# Refining a minibinder against YwnA

The target is YwnA, a putative HTH-type transcriptional regulator from Bacillus subtilis.

Target sequence: MINSRLAVAIHILSLISMDEKTSSEIIADSVNTNPVVVRRMISLLKKADILTSRAGVPGASLKKDPADISLLEVYRAVQKQEELFAVHENPNPKCPVGKKIQNALDETFESVQRAMENELASKSLKDVMNHLF

Starting binder: SREREAREFRRENPPELRPLGPIGEEIAVRVYLQLNPAERRVLIMMLRAAYREDMRERRERRAQ

Predicted starting complex, target first:
């Protein structure tokens, strides 16, 4: 889902793209969050091969051109796994009507999620940076 | 029209209630325009839930 985690990640990547030596403290001030959150986001982005760094060298850099970094891969890198599917868990699964309602809601949520992911895949970090600057 | 439907989306999801930038809003509007009425209601619900989670996380970060 589009949320502040995605917005924070995009802001971090934009700042790093402009200056690879930008500290997590400077990034945190710009994003209005604390450096611990920034370092966690950078770690997730490294794990997803969006950012890279070298041992003993401070800072991180983009692993590929901003035009080749889709917003979908950024979203997936920072999305909490647990929040993806737990929107409606209240219907009684032993009730046949409750089960049918839950299945219909799940299909609708998946359809919305798929439309969101397709739209994110159509946009790159470069597209976002052109709007910011 | 797409402009009327985009205004409908913004009325249901005013920017001051969600910390979405111009790109986040553009993406949300483009998704909304592709959806049927039932899916649009789900999208709005999901965006509002994401906002509430964002506000909860901001309070936790301030508390350290």
């Amino acid at each position: 889902m589009i949320n502040s985690r995605l917005a924070v990640a995009i802001h971090i990547l934009s700042l790093i793209s402009m200056d690879e030596k930008t500290s997590s403290e400077i990034i945190a001030d710009s994003v209005n969050t604390n450096p611990v959150v920034v370092r966690r986001m950078i770690s997730l982005l490294k794990k997803a091969d969006i950012l890279t760094s070298r041992a003993g060298v401070p800072g991180a850099s983009l692993k590929k051109d901003p035009a080749d970094i889709s917003l979908l891969e950024v979203y997936r890198a920072v999305q909490k796994q647990e929040e993806l599917f737990a929107v409606h868990e209240n219907p009684n699964p032993k009730c046949p009507v409750g089960k049918k309602i839950q299945n219909a809601l799940d299909e609708t949520f998946e359809s919305v999620q798929r439309a969101m992911e397709n739209e994110l895949a159509s946009k790159s970090l470069k597209d976002v940076m052109n709007h910011l600057f | 029209s797409r402009e009327r439907e985009a205004r409908e989306f913004r009325r249901e999801n005013p920017p001051e209630l969600r910390p979405l930038g111009p790109i986040g809003e553009e993406i949300a509007v483009r998704v909304y325009l592709q959806l049927n009425p039932a899916e649009r209601r789900v999208l709005i619900m999901m965006l509002r839930a994401a906002y509430r989670e964002d506000m909860r996380e901001r309070r936790e970060r301030r508390a350290q």

All structures and outcomes here are computed predictions, untested by experiment.

## The helical core

Trial 1. What happens with Val31→Trp, where the valine in binder helix 3 rests against target Ala115, Met116 and Glu119?

Prediction: A large loss, so the starting design remains the running best. The binder can no longer be placed reliably on the target. Tryptophan's double ring is probably too bulky for a space that suits valine.

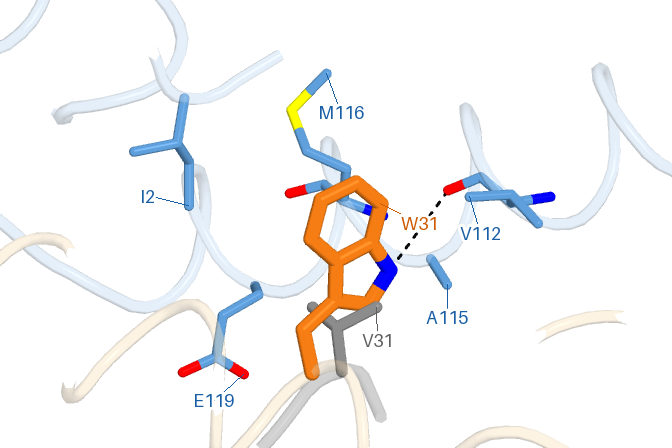
Val31→Trp near target Val112, Ala115, Met116 and Glu119, with the old side chain gray, the new one orange and target residues blue. The close-ups each come from a single predicted structure, whose polar contacts are dashed; the discussion ignores those that don't recur across predictions.

Trial 2. In binder helix 4, Glu39 touches target Thr108 and Val112 and hydrogen-bonds to Ser111, while binder Val42 meets target Thr108, Phe109 and Val112. How does Glu39→Ser/Val42→Tyr fare?

Prediction: About level by the score, and neither replacement is kept. Ser39 only grazes the old partners, while Tyr42 keeps those of valine. The larger ring may offset what the short serine gives up.

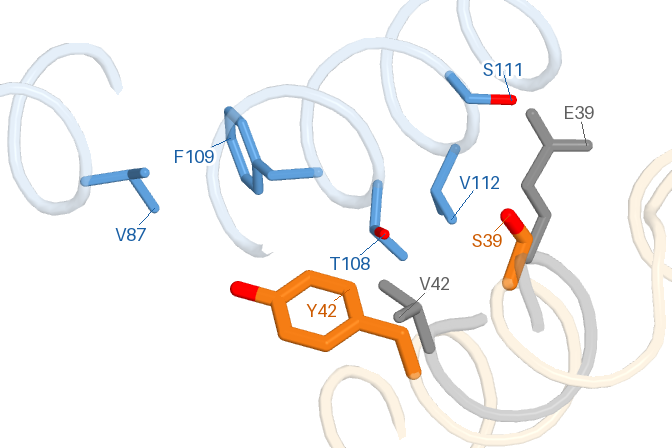
Glu39→Ser/Val42→Tyr with target Thr108, Phe109, Ser111 and Val112.

Trial 3. Ala28 in binder helix 3 hardly reaches target Ile2. What does Ala28→Leu do?

Prediction: The modelled interaction gets slightly stronger, making this the running best. Leu28 settles against target Ile2, as does binder Pro19. The longer hydrophobic side chain likely fills space that alanine leaves empty.

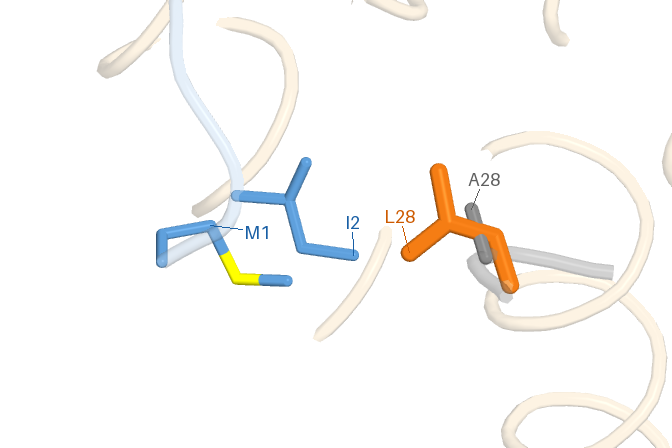
Ala28→Leu beside target Met1 and Ile2.

Trial 4. Binder Ile23 in helix 3 lies against target Val128 and His131. In helix 4, binder Ala38 skims target Thr108, and binder Arg61 skims target Thr33, Asn34 and Val37. What follows from Ile23→Val/Ala38→Val/Arg61→Glu?

Prediction: Slightly superior by the score, and all three are carried forward. Val23 keeps the same partners, Val38 remains peripheral, and Glu61 rests on target Val37. That closer contact may help, but the trial cannot separate the replacements.

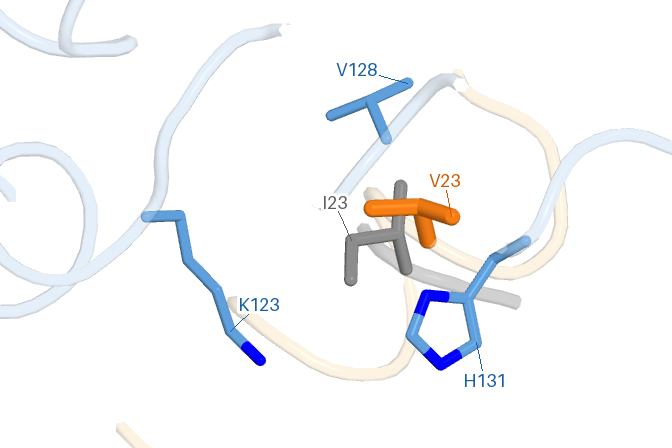
Ile23→Val with target Lys123, Val128 and His131.

Trial 5. Binder Ile27 in helix 3 touches target Ile2 and Lys123. In helix 4, binder Val42 meets target Thr108, Phe109 and Val112, and binder Ala49 meets target Phe85. What about Ile27→Tyr/Val42→Ser/Ala49→Ser?

Prediction: Far inferior by the score, and discarded. No dependable binding arrangement emerges. Crowding by tyrosine or polar serines facing hydrophobic surfaces could each be responsible.

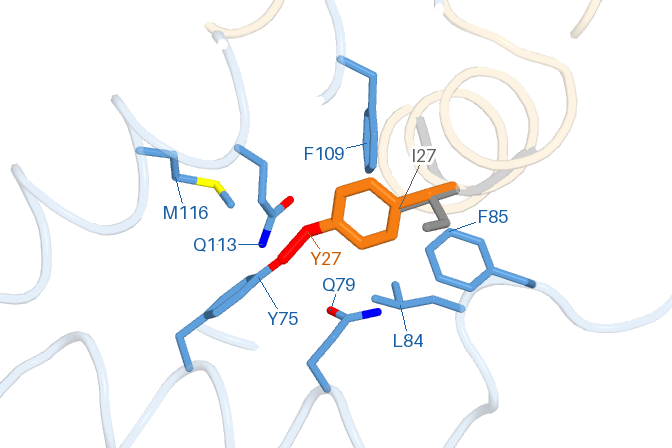
Ile27→Tyr, with the earlier binder overlaid on the new pose, near target Tyr75, Phe85, Phe109 and Met116.

Trial 6. Binder Val23 contacts target Val128 and His131, and binder Gln34, in helix 3, hydrogen-bonds to target Glu119. Binder Glu39 bonds to target Ser111 while touching Thr108 and Val112. How does Val23→Ala/Gln34→Phe/Glu39→Phe turn out?

Prediction: The predicted loss is large, and the running best stands. The binder's placement becomes uncertain. Phenylalanine cannot make either hydrogen bond and alanine offers less packing surface, so several causes are plausible.

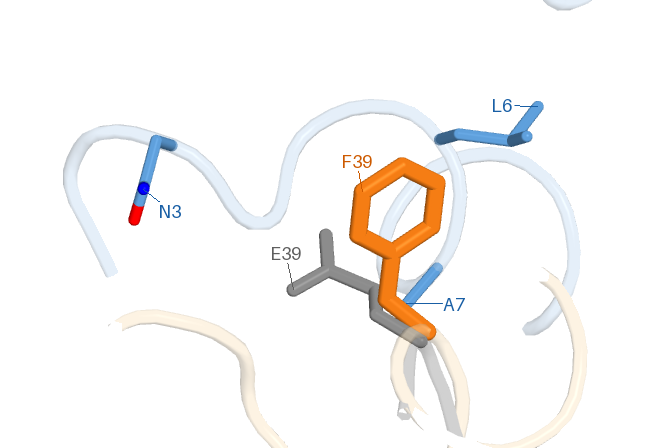
Glu39→Phe, with the earlier binder overlaid on the new pose, near target Asn3, Leu6 and Ala7.

Trial 7. What does Val42→Leu do alone, where the binder meets target Thr108, Phe109 and Val112?

Prediction: The modelled interaction gets weaker, so valine stays. Leucine touches the same residues, while binder Glu57 switches its salt bridge from target Lys80 to Arg5. These contacts do not explain the loss. Shape may matter more than size, since the larger tyrosine is tolerated alongside Ser39.

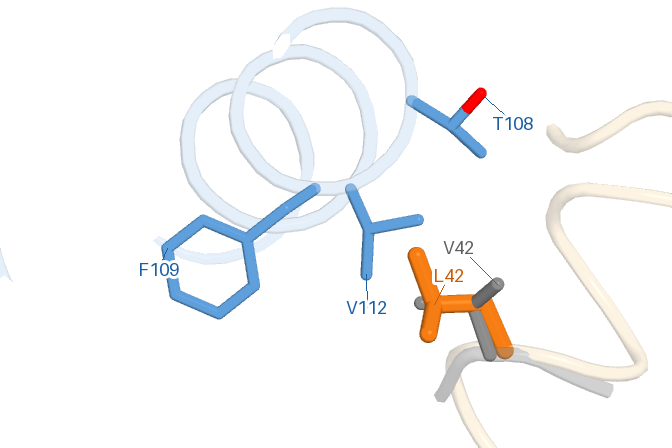
Val42→Leu against target Thr108, Phe109 and Val112.

## The polar rim and neighboring hydrophobic patches

Trial 8. Arg30 in binder helix 3 leans on target Glu119, close to the like charge of target Lys123. What comes of Arg30→His?

Prediction: Essentially no change, and arginine stays. His30 hydrogen-bonds to target Glu119 while binder Gln34 loses its bond to that residue, possibly an even trade.

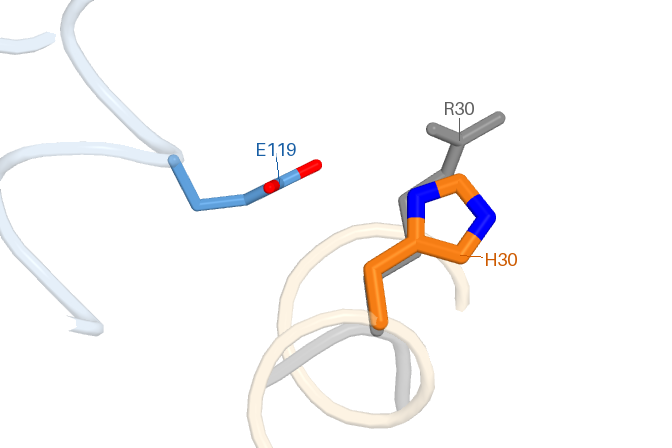
Arg30→His beside target Glu119.

Trial 9. Arg2 in binder helix 1 has no lasting target contact, and Pro19 in helix 2 only brushes target Ser4 and Ala7. How does Arg2→Ala/Pro19→Leu compare?

Prediction: A clear gain, and both join the running best. Ala2 stays off the interface, while Leu19 packs against target Ser4. Binder Val23 trades target His131 for Ile10 and Phe133, and binder Glu26 loses its salt bridge to target Lys123. Replacing rigid proline may let this region settle differently, though neither replacement is tested alone.

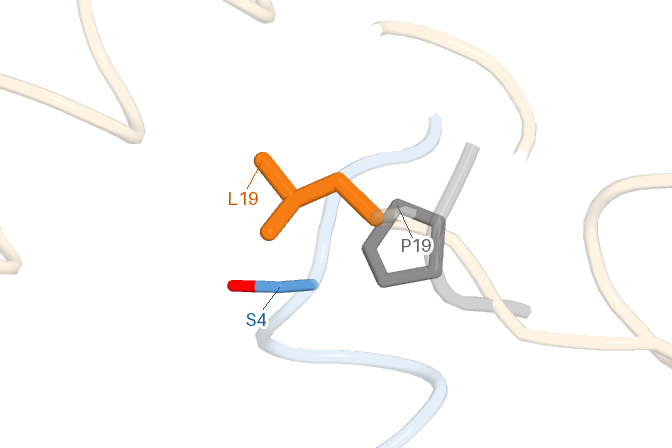
Pro19→Leu next to target Ser4.

Trial 10. Binder Val42 still sits on target Thr108, Phe109 and Val112, while Glu60, farther along helix 4, has no regular partner. What is the effect of Val42→Leu/Glu60→Arg?

Prediction: This pair is inferior by the score and is dropped. Leu42 additionally reaches target Phe85, and Arg60 finds no partner. Binder Val23 loses target Ile10 and Phe133. Given trial 7, leucine is the likelier cause, despite its added contact.

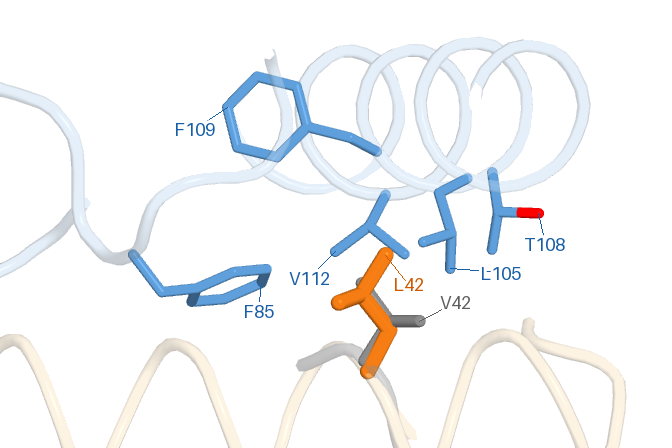
Val42→Leu with target Phe85, Thr108, Phe109 and Val112.

Trial 11. Glu57 in binder helix 4 now forms a salt bridge with target Arg5, near the negative target Glu83. What happens with Glu57→Asp?

Prediction: The modelled interaction holds about steady, and glutamate is retained. The shorter aspartate pairs with target Lys80 instead, suggesting that either positive neighbor can serve an acid here.

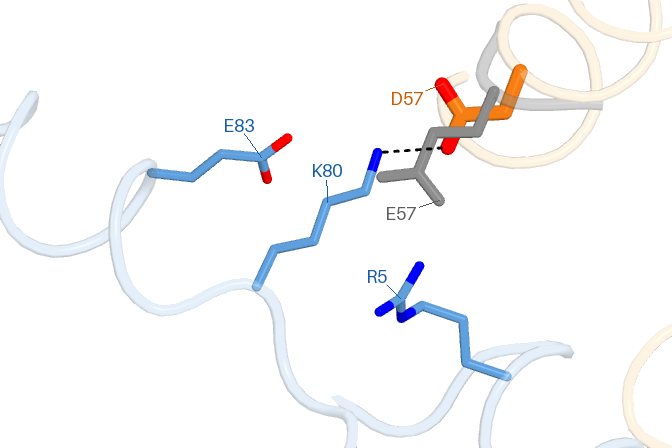
Glu57→Asp among target Arg5, Lys80 and Glu83.

Trial 12. Binder Arg30 makes a salt bridge with target Glu119, near target Lys123. Asp54 in binder helix 4 hydrogen-bonds to the side chain and backbone of target Ser4. Where does Arg30→Asp/Asp54→Asn lead?

Prediction: To a large predicted loss, so neither is kept. Asp30 pairs with target Lys123 but puts negative charge beside target Glu119, and Asn54 loses the backbone bond. Both the repulsion and the missing bond may contribute.

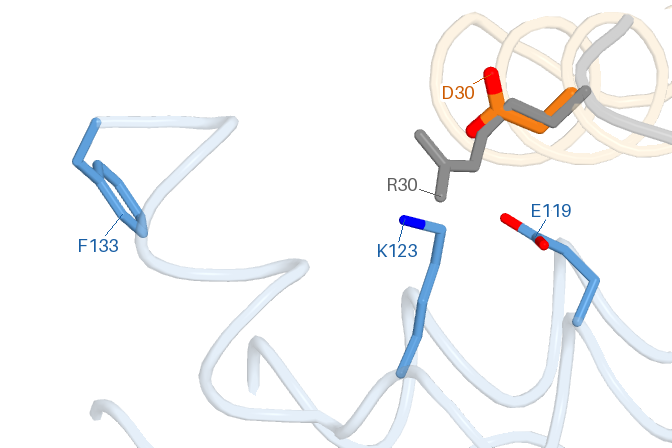
Arg30→Asp with target Glu119, Lys123 and Phe133.

Trial 13. Binder Val23 nestles among target Ile10, Val128 and Phe133. In helix 4, binder Met45 has no steady partner, while binder Met46 touches target Met1 and Val112. What does Val23→Glu/Met45→Ala/Met46→Pro bring?

Prediction: The modelled interaction gets much weaker, leaving the running best unchanged. Glu23 keeps only target Val128, Ala45 stays unengaged, and Pro46 touches target Phe85 instead of methionine's partners. Likely costs are a charge in a hydrophobic patch and a proline interrupting the helix's backbone hydrogen bonds.

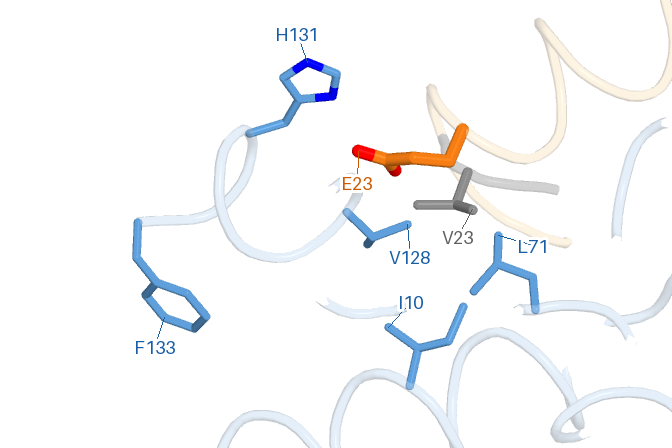
Val23→Glu near target Ile10, Val128 and Phe133.

Trial 14. Leu20 in binder helix 2 touches target Ile2 and Asn3. Binder Ile27 meets target Ile2, Glu119, Leu120 and Phe133, and binder Glu57 pairs with target Arg5. How does Leu20→Val/Ile27→Trp/Glu57→Tyr fare?

Prediction: By the score it is far inferior, and it is set aside. The binder shifts, with Val20 keeping only target Ile2, Trp27 exchanging target Phe133 for Met116, and Tyr57 giving up the salt bridge. As in trial 5, a large ring at position 27 may be hard to accommodate, but both trials include other replacements.

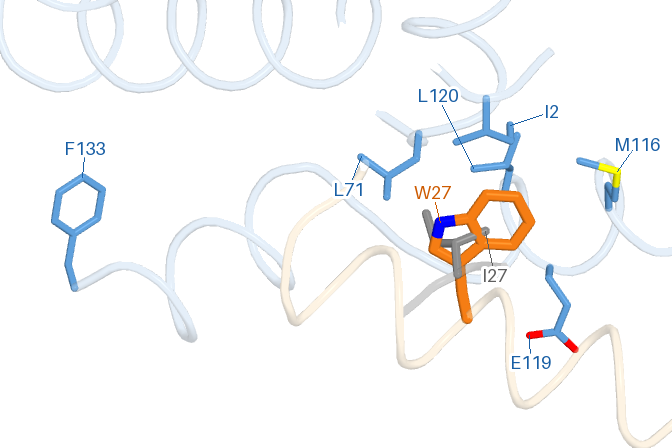
Ile27→Trp with target Ile2, Met116, Glu119 and Leu120.

Trial 15. Binder Arg30 pairs with target Glu119, and Leu47 in binder helix 4 rests on target Met1. What results from Arg30→Asn/Leu47→Tyr?

Prediction: A loss, and the pair is not adopted. Asn30 replaces the salt bridge with a hydrogen bond, and Tyr47 still touches target Met1. Binder Leu20 loses target Ile2, and binder Val23 loses target Ile10 and Phe133. Since histidine is tolerated at position 30, disturbed packing may matter more than the missing charge.

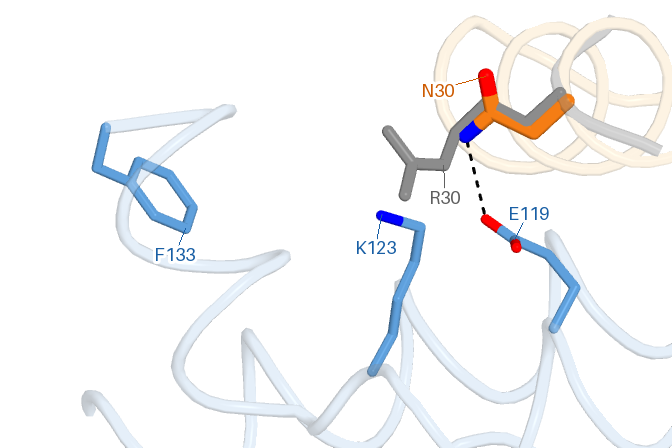
Arg30→Asn near target Glu119, Lys123 and Phe133.

## The helix 2 flank and the helix 4 face

Trial 16. Neither Pro15 nor Arg18, in binder helix 2, stays in contact with the target. What does Pro15→Glu/Arg18→Glu do?

Prediction: The design is superior by the score and becomes the running best. Neither glutamate engages the target, though binder Met46 gains target Phe109 and binder Val23 loses target Phe133. The contacts offer no clear explanation; an indirect effect on helix shape or charge is possible.

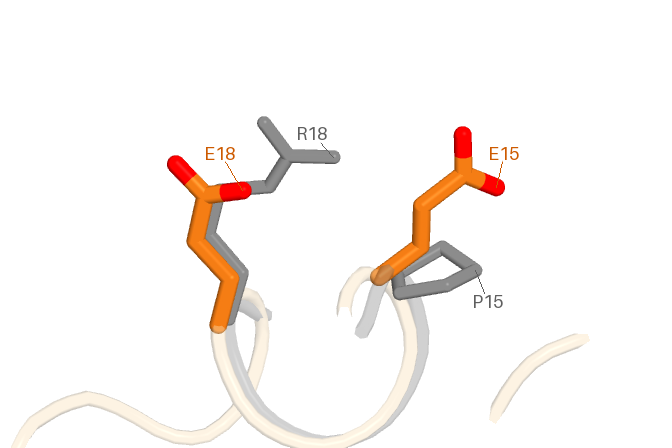
Pro15→Glu/Arg18→Glu, with no target residue near enough to show.

Trial 17. Binder Asp54 sits against target Ser4, hydrogen-bonding to its backbone and side chain. How does Asp54→Glu compare?

Prediction: No appreciable difference, so aspartate remains. Glu54 preserves that hydrogen bonding, although binder Glu61 loses target Val37. The site apparently accepts an acid of either length.

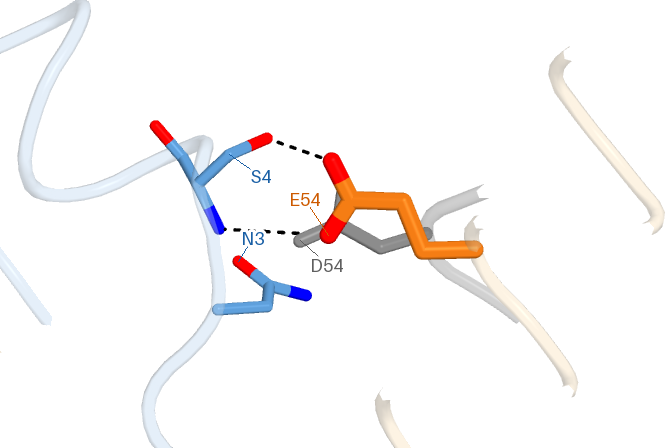
Asp54→Glu beside target Asn3 and Ser4.

Trial 18. Binder Glu39 touches target Thr108 and Val112 and hydrogen-bonds to Ser111, while binder Glu61 rests on target Val37. What happens with Glu39→Leu/Glu61→His?

Prediction: A large predicted loss rules out the pair, and the binder has no trustworthy position on the target. Leucine cannot bond to target Ser111, yet trial 2 loses that bond without a net cost. A bulky nonpolar residue at 39 may fit poorly, or His61 may contribute.

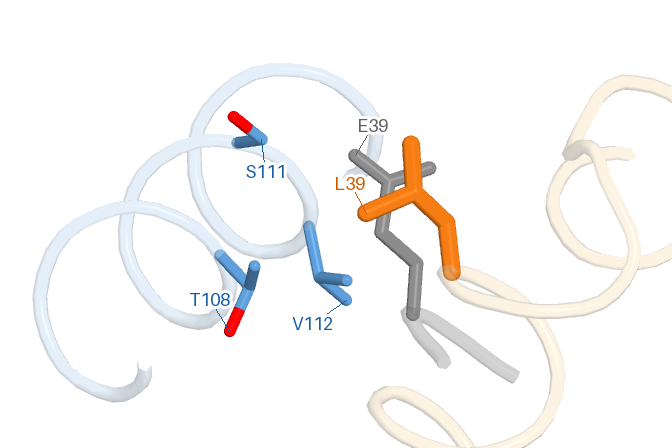
Glu39→Leu with target Thr108, Ser111 and Val112.

## The whole interface

The overall best design comes from trial 16. It is far superior to the start by the score, has a confidently predicted interface, and carries Arg2→Ala/Pro15→Glu/Arg18→Glu/Pro19→Leu/Ile23→Val/Ala28→Leu/Ala38→Val/Arg61→Glu.

Final binder: SAEREAREFRRENPEELELLGPVGEEILVRVYLQLNPVERRVLIMMLRAAYREDMRERREERAQ

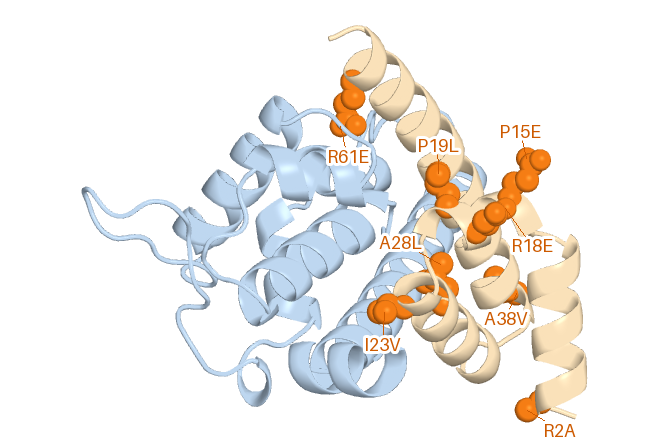
The final complex, with the target pale blue, the binder pale orange and side chains that differ from the start as orange spheres.

The predictions favor a closely fitted hydrophobic core. Binder Leu20, Ile27 and Leu28 gather around target Ile2, while Leu35, Val42, Leu43, Met46 and Leu47 together cover target Met1 and Val112. Leucine at 28 is the only gain shown in isolation. Compact valines suit binder position 23, against target Ile10, Val128 and Leu132, and position 31, against target Ala115 and Met116.

Around that core, they favor polar partners: binder Arg30 or His30 and Gln34 at target Glu119, binder Glu39 at target Ser111, an acid at 54 for target Ser4, and another at 57 for target Lys80 or Arg5. Positions off the interface also deserve attention, as the glutamates at binder 15 and 18 show.

The clearest things to avoid are tryptophan at 31 and leucine at 42. On the less certain evidence of combined replacements, the predictions also disfavor large rings at 27, acids at 23 or 30, bulky nonpolar residues at 39, and proline within helix 4.